Reading an antibody interface with glycine cleavage system H protein

The starting design is an antibody Fv, a paired heavy-chain and light-chain variable domain, with no reliably predicted way of sitting on its target. That target is the lipoyl-binding domain of glycine cleavage system H protein from Bacteroides thetaiotaomicron. All structures and binding effects here are model predictions, and experiments might show something different.

Target sequence: IAYVGITDYAQEQLGDIVFVDIPTVGETLEAGETFGTIEVVKTISDLFLPLAGEILEQNEALEENPELVNKDPYGEGWLIKMK

Starting design: VH: QVQLPESGPRLVKPSETLSLTCSVSGESINNRRSLWTWIRQHPGKGLEWIGNIVAGVSPQYSPSLKTRLTISIDTSKNQFYLRLNSATAADTAVYYCARERRGPRTRNGPRIESAVWGQGTTVTVSS VL: DIVMTQSPLSLPVTPGEPASISCRSSQSLDRPNGYINLDWYLQKPGQSPQLLIYLVSNRASGVPDRFSGSGSGTYFTLKISRVEAEDVGVYYCMQYLQNSGTFGQGTKVEIK

Here is the predicted structure of the unmutated complex.
Amino acid sequence: IAYVGITDYAQEQLGDIVFVDIPTVGETLEAGETFGTIEVVKTISDLFLPLAGEILEQNEALEENPELVNKDPYGEGWLIKMK
Amino acid sequence: QVQLPESGPRLVKPSETLSLTCSVSGESINNRRSLWTWIRQHPGKGLEWIGNIVAGVSPQYSPSLKTRLTISIDTSKNQFYLRLNSATAADTAVYYCARERRGPRTRNGPRIESAVWGQGTTVTVSS
Amino acid sequence: DIVMTQSPLSLPVTPGEPASISCRSSQSLDRPNGYINLDWYLQKPGQSPQLLIYLVSNRASGVPDRFSGSGSGTYFTLKISRVEAEDVGVYYCMQYLQNSGTFGQGTKVEIK
């Protein structure tokens, strides 16, 4: 089981995150494939999977609180669990 | 149904501040899926993007207006605002507020659930 | 600033015939993720603008399928497969790259 998120550097480069979308829960993807998107003001960025595997769940807290990705990228701002 | 009436003084003197209000009904302005935008249209001309804001996020401004421009939200009144300092005759226009609401995305599809514009309000900058 | 240039600026049409409007940007709108914030708006006579196409090719809710959009890089096209009388008005393209938006100057579509 691995938790996947973005780095502090990446969240700083992206800016304030307003929406996170992970439509791939339950799917098995290859490394480098897009597993979701992250949106800042009118800009959509793809999230690329770092390792091949199955997307087990998404961080549901990000539906109401996407800013957790900015505020706590290595803790509560995690994006997915995978195996 | 969302409605976005614009309001404010119709006549502004040069060098004064142009201030407009967009009153939002039918939706809470305090949500992260909605992008609130100001656009203007000069007499006989096309559209000009002024700036936008998402609740809880810093606004984005047109580079040509940035030094004079403030966009803000008051969630308790369900309104967002345009303030443009040091008005000149070049600021004479119809001003629109607009909302883009993002909906559920498909795996490969971008999503805009709906887009709504106000009716527009004319502001004249003249002595 | 990214300048958006539309062509033609005036487009007289006959109902039932196709129409095409182009929009050219002063720099590429391509992004590594493949999403291009290039939208089309229609302002009918006496009305506020309305969103027609977003992200190059996606029709907004309620927009008939006779409207289609395409393009990449610096060149984008809106097509109307069979023009109807209700399609008259001014069409605008708009880009949104790097937190800044710019409209084209508009294309006035009117019945011959």
């Amino acid at each position: 089981i691995a938790y996947v998120g973005i780095t502090d550097y990446a969240q700083e480069q992206l800016g304030d995150i307003v929406f996170v979308d992970i439509p791939t829960v339950g799917e098995t993807l290859e490394a480098g494939e897009t597993f979701g998107t992250i949106e800042v003001v009118k800009t959509i960025s793809d999230l690329f999977l770092p390792l091949a595997g199955e997307i087990l769940e998404q961080n549901e807290a990000l539906e109401e609180n996407p800013e957790l990705v900015n505020k706590d990228p290595y803790g509560e701002g995690w994006l997915i669990k995978m195996k | 149904q969302v409605q976005l009436p614009e309001s404010g003084p119709r006549l502004v003197k040069p060098s004064e501040t142009l201030s407009l209000t967009c009153s939002v009904s039918g939706e809470s302005i305090n949500n992260r899926r909605s992008l609130w935008t100001w656009i203007r249209q000069h007499p006989g001309k096309g559209l000009e993007w002024i700036g936008n804001i998402v609740a809880g996020v810093s606004p984005q401004y047109s580079p040509s207006l940035k030094t004079r421009l403030t966009i803000s939200i008051d969630t308790s009144k369900n309104q967002f605002y345009l303030r443009l300092n040091s008005a000149t005759a070049a600021d004479t226009a119809v001003y629109y507020c607009a909302r883009e609401r993002r909906g559920p995305r498909t795996r490969n599809g971008p999503r805009i659930e709906s887009a709504v514009w106000g009716q527009g309000t004319t502001v004249t900058v003249s002595s | 600033d990214i300048v958006m240039t539309q062509s033609p600026l005036s487009l007289p049409v006959t109902p039932g015939e196709p129409a095409s409007i182009s929009c050219r940007s002063s720099q590429s709108l391509d992004r590594p993720n493949g999403y291009i914030n290039l939208d089309w708006y229609l302002q009918k006579p006496g009305q506020s603008p309305q969103l027609l196409i977003y992200l190059v090719s996606n029709r907004a809710s309620g927009v008939p399928d006779r409207f289609s959009g395409s393009g990449s890089g610096t060149y984008f096209t809106l097509k109307i497969s069979r023009v109807e009388a209700e399609d008259v008005g001014v069409y605008y393209c708009m880009q949104y790259l790097q937190n800044s938006g710019t409209f084209g100057q508009g294309t006035k579509v009117e019945i011959k």

Residues are numbered sequentially along each chain, not by an antibody numbering scheme. Each round alters the reference, meaning the best design so far, and is compared with it.

Q: In round 1, what does heavy-chain P104K do in CDR-H3?

A: It is favored by the calculation, and the variant becomes the reference. The design now has a defined pose, yet the new lysine makes no lasting contact with the target, so contacts do not explain the gain. Removing proline may free the loop, and a positive charge may suit this acidic target.

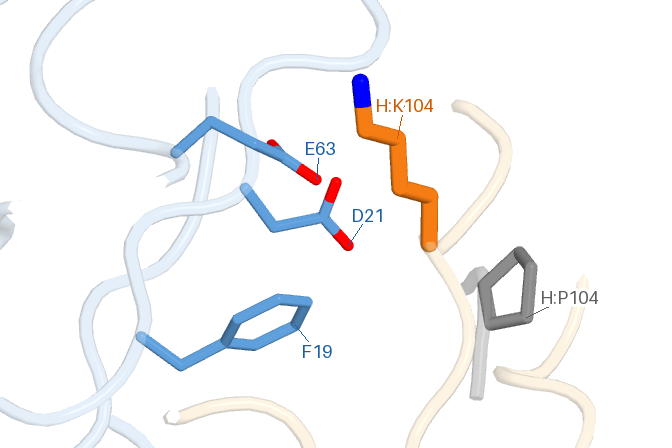
Heavy-chain P104K near target F19, D21 and E63, with the old side chain gray, the new one orange and the target's residues blue. The close-ups each come from a single predicted structure, whose polar contacts are dashed; some don't hold up in repeat predictions, and the text doesn't count them.

Q: Round 2 makes light-chain R31H in CDR-L1. How does it fare?

A: The change is expected to reduce affinity and is dropped. Arginine only grazes the target's K42, T43 and I44, whereas histidine rests against T43. Elsewhere, heavy-chain R105 gains a salt bridge to target D46, and light-chain N33 and Y96 gain contact with target S45 and V41, respectively. However, heavy-chain R32 loses its hydrogen bond to the backbone of target I17. That loss, or the reduced positive charge, may outweigh the additions.

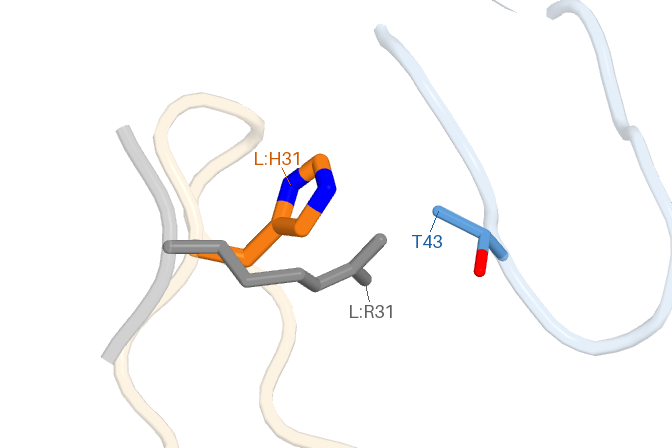
Light-chain R31H beside target T43, with the old binder laid onto the new pose.

Q: What follows from heavy-chain G103R and R111V, both in CDR-H3, in round 3?

A: A large predicted loss follows, and neither is kept. In the reference, G103 brushes target F19 and R111 forms a salt bridge with target E39. The variant has no dependable pose. Valine cannot pair with an acid, and replacing glycine may restrict the loop, but their effects cannot be separated.

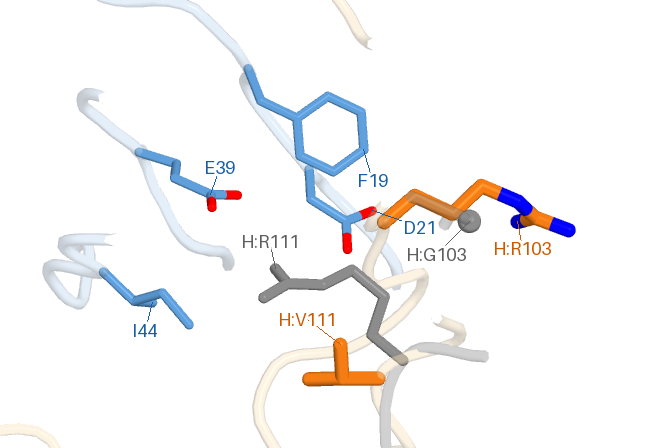
Heavy-chain G103R and R111V with target F19, D21, E39 and I44, the variant laid onto the earlier design's pose.

Q: Round 4 tries light-chain Y96Q in CDR-L3. What is the result?

A: The calculation disfavors it, so tyrosine stays. Its ring lies against target K42, and with glutamine the pose becomes uncertain. A broad aromatic face probably supports the long lysine side chain better than a flexible amide does.

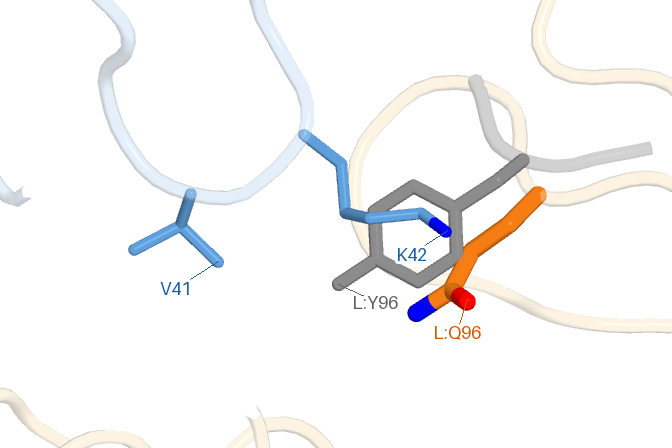
Light-chain Y96Q beside target V41 and K42.

Q: How does heavy-chain E100D, in CDR-H3, fare in round 5?

A: It is a predicted loss and is set aside. Both acids form a salt bridge with target K42, but the variant loses the hydrogen bond from heavy-chain R32 to the target's I17 backbone, along with the backbone hydrogen bond from heavy-chain R105 to target D21. Aspartate is one carbon shorter, so reaching the same lysine may shift the binder at the expense of other contacts.

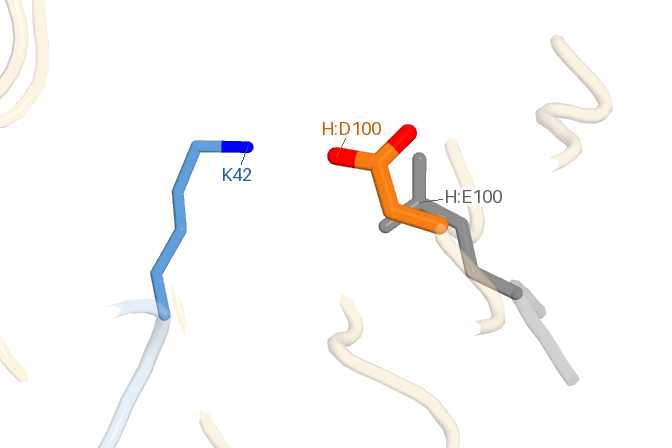
Heavy-chain E100D beside target K42.

Q: Round 6 makes heavy-chain R32L in CDR-H1. What happens?

A: Affinity is expected to fall sharply, and the change is discarded. Arginine lies against the target's V18 and P66, hydrogen-bonds to the I17 backbone and forms a salt bridge with E67. With leucine, no reliable pose emerges. Leucine offers a nonpolar surface but lacks the reach and charge that seem to suit this site.

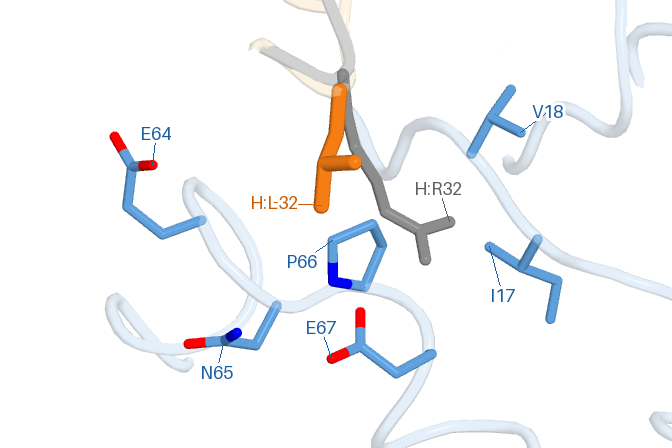
Heavy-chain R32L near target I17, V18, P66 and E67, the variant laid onto the earlier design's pose.

Q: What comes of heavy-chain R32N together with light-chain Y35R in round 7?

A: The pair is strongly disfavored by the calculation and is not carried forward. The pose again becomes uncertain. The variant gives up the arginine just described and a CDR-L1 tyrosine that lies against target I44 and D46 and hydrogen-bonds to D46. Round 6 makes the short, neutral asparagine a plausible cause, though neither change is isolated.

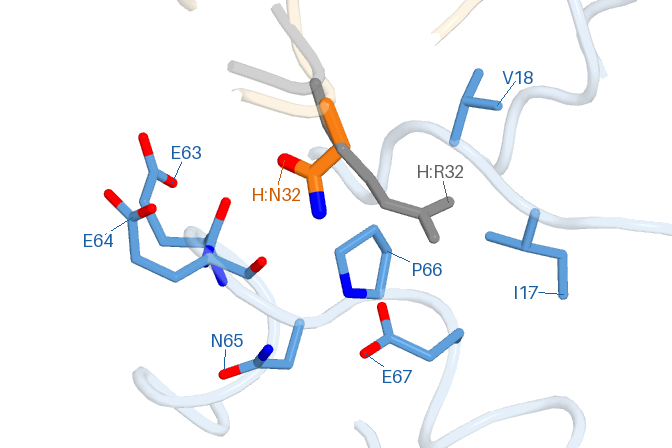
Heavy-chain R32N near target I17, V18, P66 and E67, the variant laid onto the earlier design's pose.

Q: In round 8, what does light-chain G34V do in CDR-L1?

A: It is expected to enhance affinity and joins P104K in the reference. Glycine has no persistent target contact, while valine lightly touches the target's T43, I44 and S45. Heavy-chain R33 gains a salt bridge to target D21, and heavy-chain R102 trades packing against target E39 for packing against I44. Since valine's own contact is faint, it may act by shaping the loop and adjusting the wider fit.

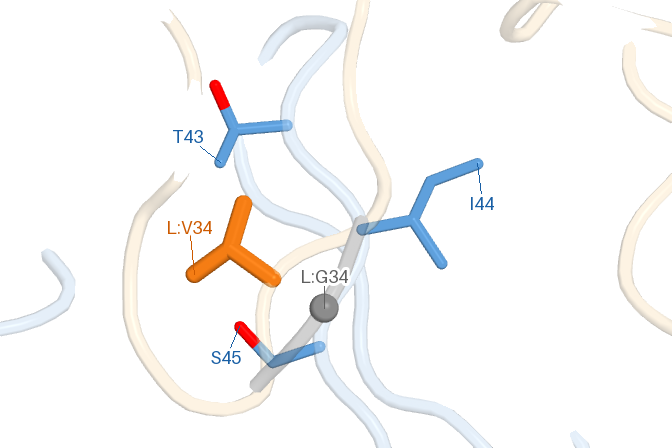
Light-chain G34V beside target T43, I44 and S45, with the old binder laid onto the new pose.

Q: Round 9 tries light-chain Y96S. What is the result?

A: The result is a predicted loss, and tyrosine is retained. Serine still touches target K42, and new packing appears between heavy-chain Q60 and target V41, heavy-chain R102 and target E39, and light-chain V34 and target T43. These additions do not explain the loss. As with glutamine, the missing ring is the likely cost.

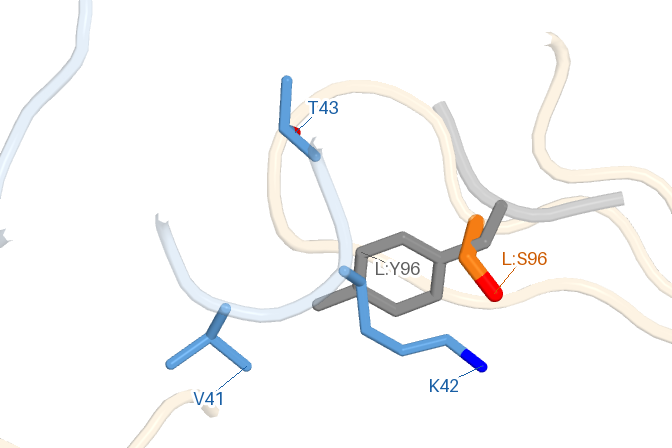
Light-chain Y96S beside target V41, K42 and T43.

Q: What follows from heavy-chain R105A and light-chain N33G in round 10?

A: A large predicted gain follows, and both enter the reference. In CDR-H3, alanine keeps the backbone hydrogen bond and packing with target D21, but gives up arginine's contact with target P23 and T37 and its salt bridge to D46. In CDR-L1, glycine keeps the backbone-to-backbone hydrogen bond with target D46 and sheds asparagine's contact with F48. Heavy-chain R102 also comes close to the like-charged target K42.

The contacts alone do not account for the improvement. Smaller side chains may let both backbones settle more comfortably against the target's strands, but neither change can be credited separately.

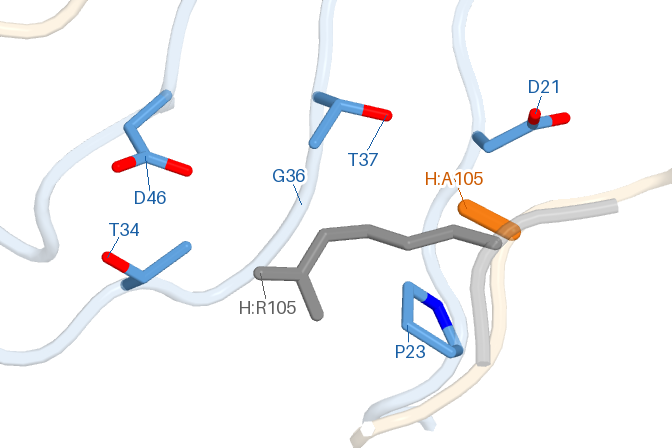
Heavy-chain R105A near target D21, P23, T37 and D46.

Q: Round 11 combines heavy-chain V54W and light-chain G33H. How do they fare?

A: They are expected to reduce affinity greatly, and both are dropped. In CDR-H2, valine touches target V18 and V41, and tryptophan extends this to F19 and E39, while heavy-chain V57 loses contact with target V41. Histidine preserves the backbone bond to target D46 and restores contact with F48. Either larger side chain could be crowding the interface, so touching more of the target need not mean fitting it better.

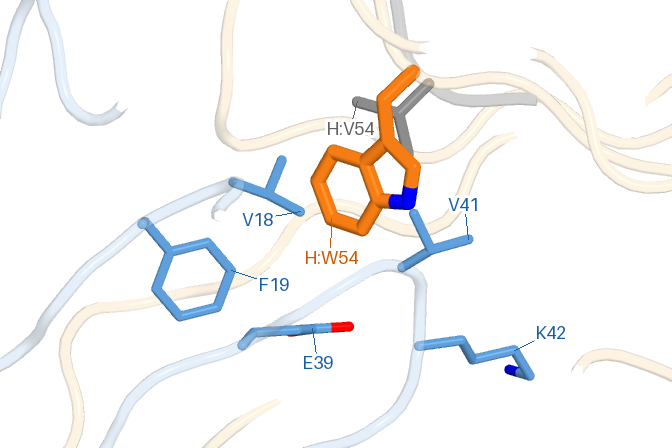
Heavy-chain V54W among target V18, F19, E39, V41 and K42.

Q: What does light-chain Y96G do in round 12?

A: It is disfavored by the calculation, leaving the reference unchanged. Glycine only skims target K42, where tyrosine sits firmly. Heavy-chain Q60 gains contact with target V41 and light-chain N99 hydrogen-bonds to target T43, apparently without making up for the ring. Glutamine, serine and glycine all point to the value of an aromatic side chain here.

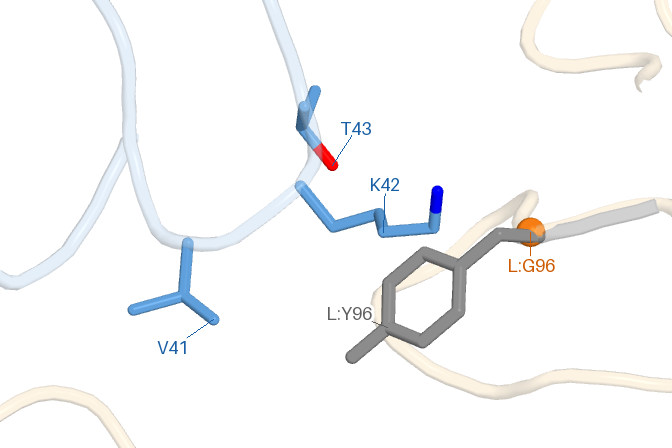
Light-chain Y96G beside target V41, K42 and T43.

Q: Round 13 makes heavy-chain R101L in CDR-H3. What happens?

A: Predicted affinity is essentially unchanged, and the reference stands. Neither residue holds a contact with the target, which may be why this positive charge is dispensable.

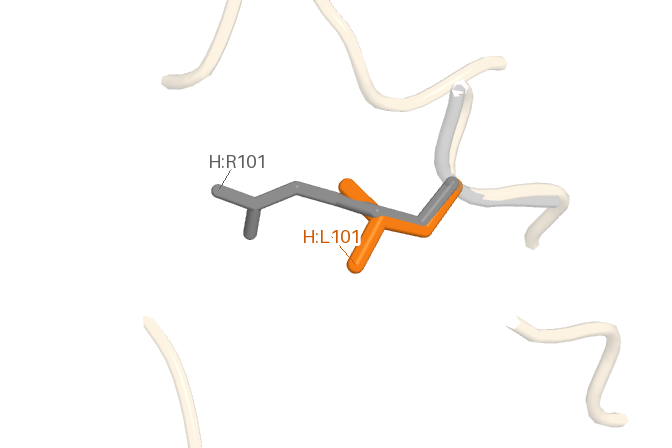
Heavy-chain R101L, with no target residue close enough to be drawn.

Q: How does heavy-chain E113D, in CDR-H3, fare in round 14?

A: The calculation is about indifferent, so glutamate stays. Neither acid engages the target steadily. The same shortening carries a predicted cost at heavy-chain position 100, probably because that acid has a partner to reach.

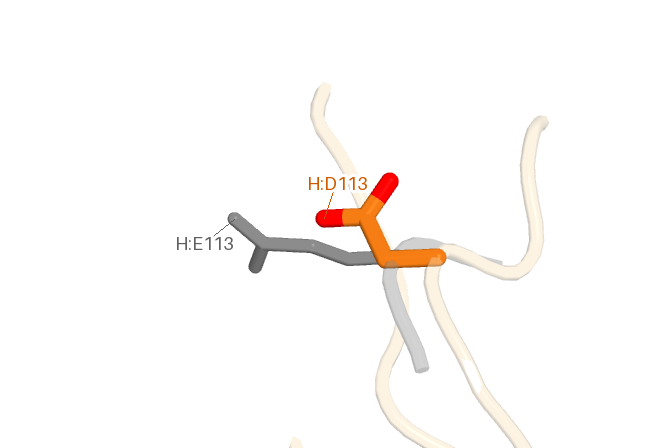
Heavy-chain E113D, with no target residue near enough to be shown.

Q: Round 15 tries light-chain Y35K. What is the result?

A: There is no clear predicted gain or loss, and it is not adopted. Lysine keeps tyrosine's packing and backbone-to-backbone hydrogen bond with target I44. It loses packing against target T37 and D46, but replaces the hydrogen bond to D46 with a salt bridge. The charge pairing seems to compensate for the lost ring.

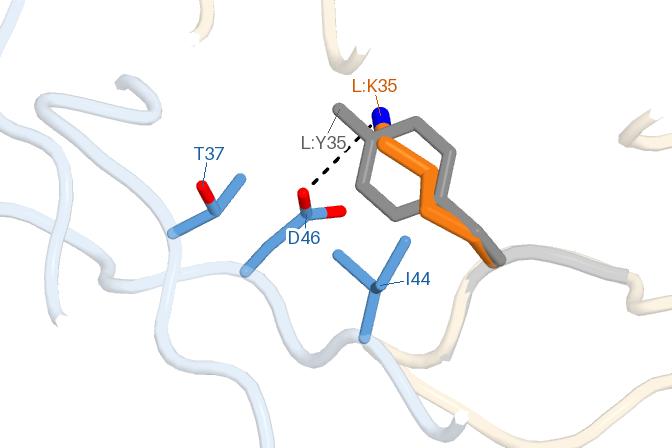
Light-chain Y35K beside target T37, I44 and D46.

Q: In round 16, what does heavy-chain R32K do?

A: It is expected to leave affinity about the same, and arginine is retained. Lysine still lies against target V18 and P66 but lacks the salt bridge to E67, while heavy-chain R102 is no longer close to target K42. Taken with the leucine and asparagine variants, this suggests that a long, positive side chain matters more than that particular salt bridge.

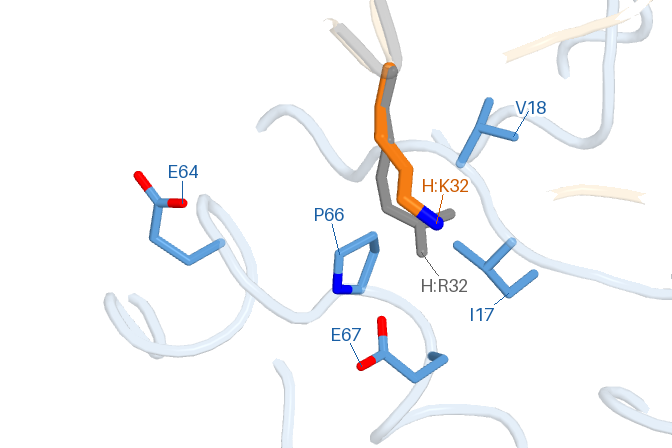
Heavy-chain R32K near target V18, P66 and E67.

The best design overall is the one from round 10, carrying heavy-chain P104K and R105A with light-chain N33G and G34V. The calculation strongly favors it over the start and predicts its interface with confidence.

Final design: VH: QVQLPESGPRLVKPSETLSLTCSVSGESINNRRSLWTWIRQHPGKGLEWIGNIVAGVSPQYSPSLKTRLTISIDTSKNQFYLRLNSATAADTAVYYCARERRGKATRNGPRIESAVWGQGTTVTVSS VL: DIVMTQSPLSLPVTPGEPASISCRSSQSLDRPGVYINLDWYLQKPGQSPQLLIYLVSNRASGVPDRFSGSGSGTYFTLKISRVEAEDVGVYYCMQYLQNSGTFGQGTKVEIK

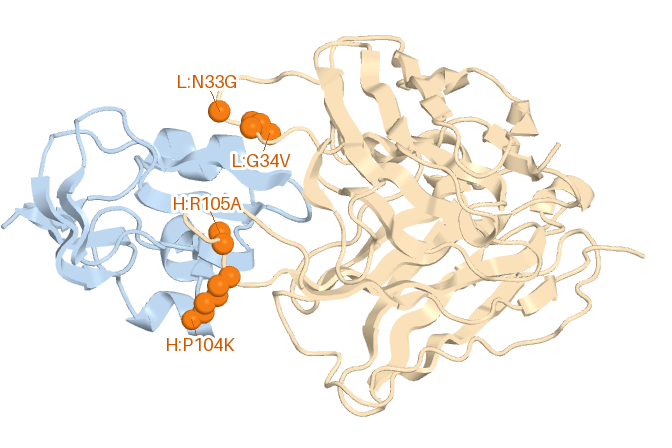
The whole final complex, with the target pale blue, the binder pale orange and the side chains that differ from the start as orange spheres.

What does this target want from a binder? The predictions favor enclosing its K42 with both acids and packing surfaces. Heavy-chain E100 and light-chain D39 form salt bridges to it, heavy-chain L35 and light-chain Y96 lie against it, and light-chain N37 hydrogen-bonds to its backbone. Of these, the positions tested prefer glutamate's reach at heavy-chain 100 and tyrosine's ring at light-chain 96.

Around that center, the modelled interface meets the target's acids with long, positive side chains. Heavy-chain R32, R33, R102, K104 and R107 pair with target E67, D21, E39, E63 and E27, respectively, and lysine serves about as well at heavy-chain 32. Compact heavy-chain V54 and V57 cover the nonpolar patch around target V41.

Along the target's strands, the predictions favor small residues at heavy-chain 105 and light-chain 33, tested as a pair, whose backbones bond to target D21 and D46. They also favor valine over glycine at light-chain 34, and accept tyrosine or lysine at light-chain 35, beside target I44 and D46. They argue against shorter, neutral residues at heavy-chain 32, histidine at light-chain 31, the G103R and R111V combination in the heavy chain, and adding bulk at heavy-chain 54 and light-chain 33 together.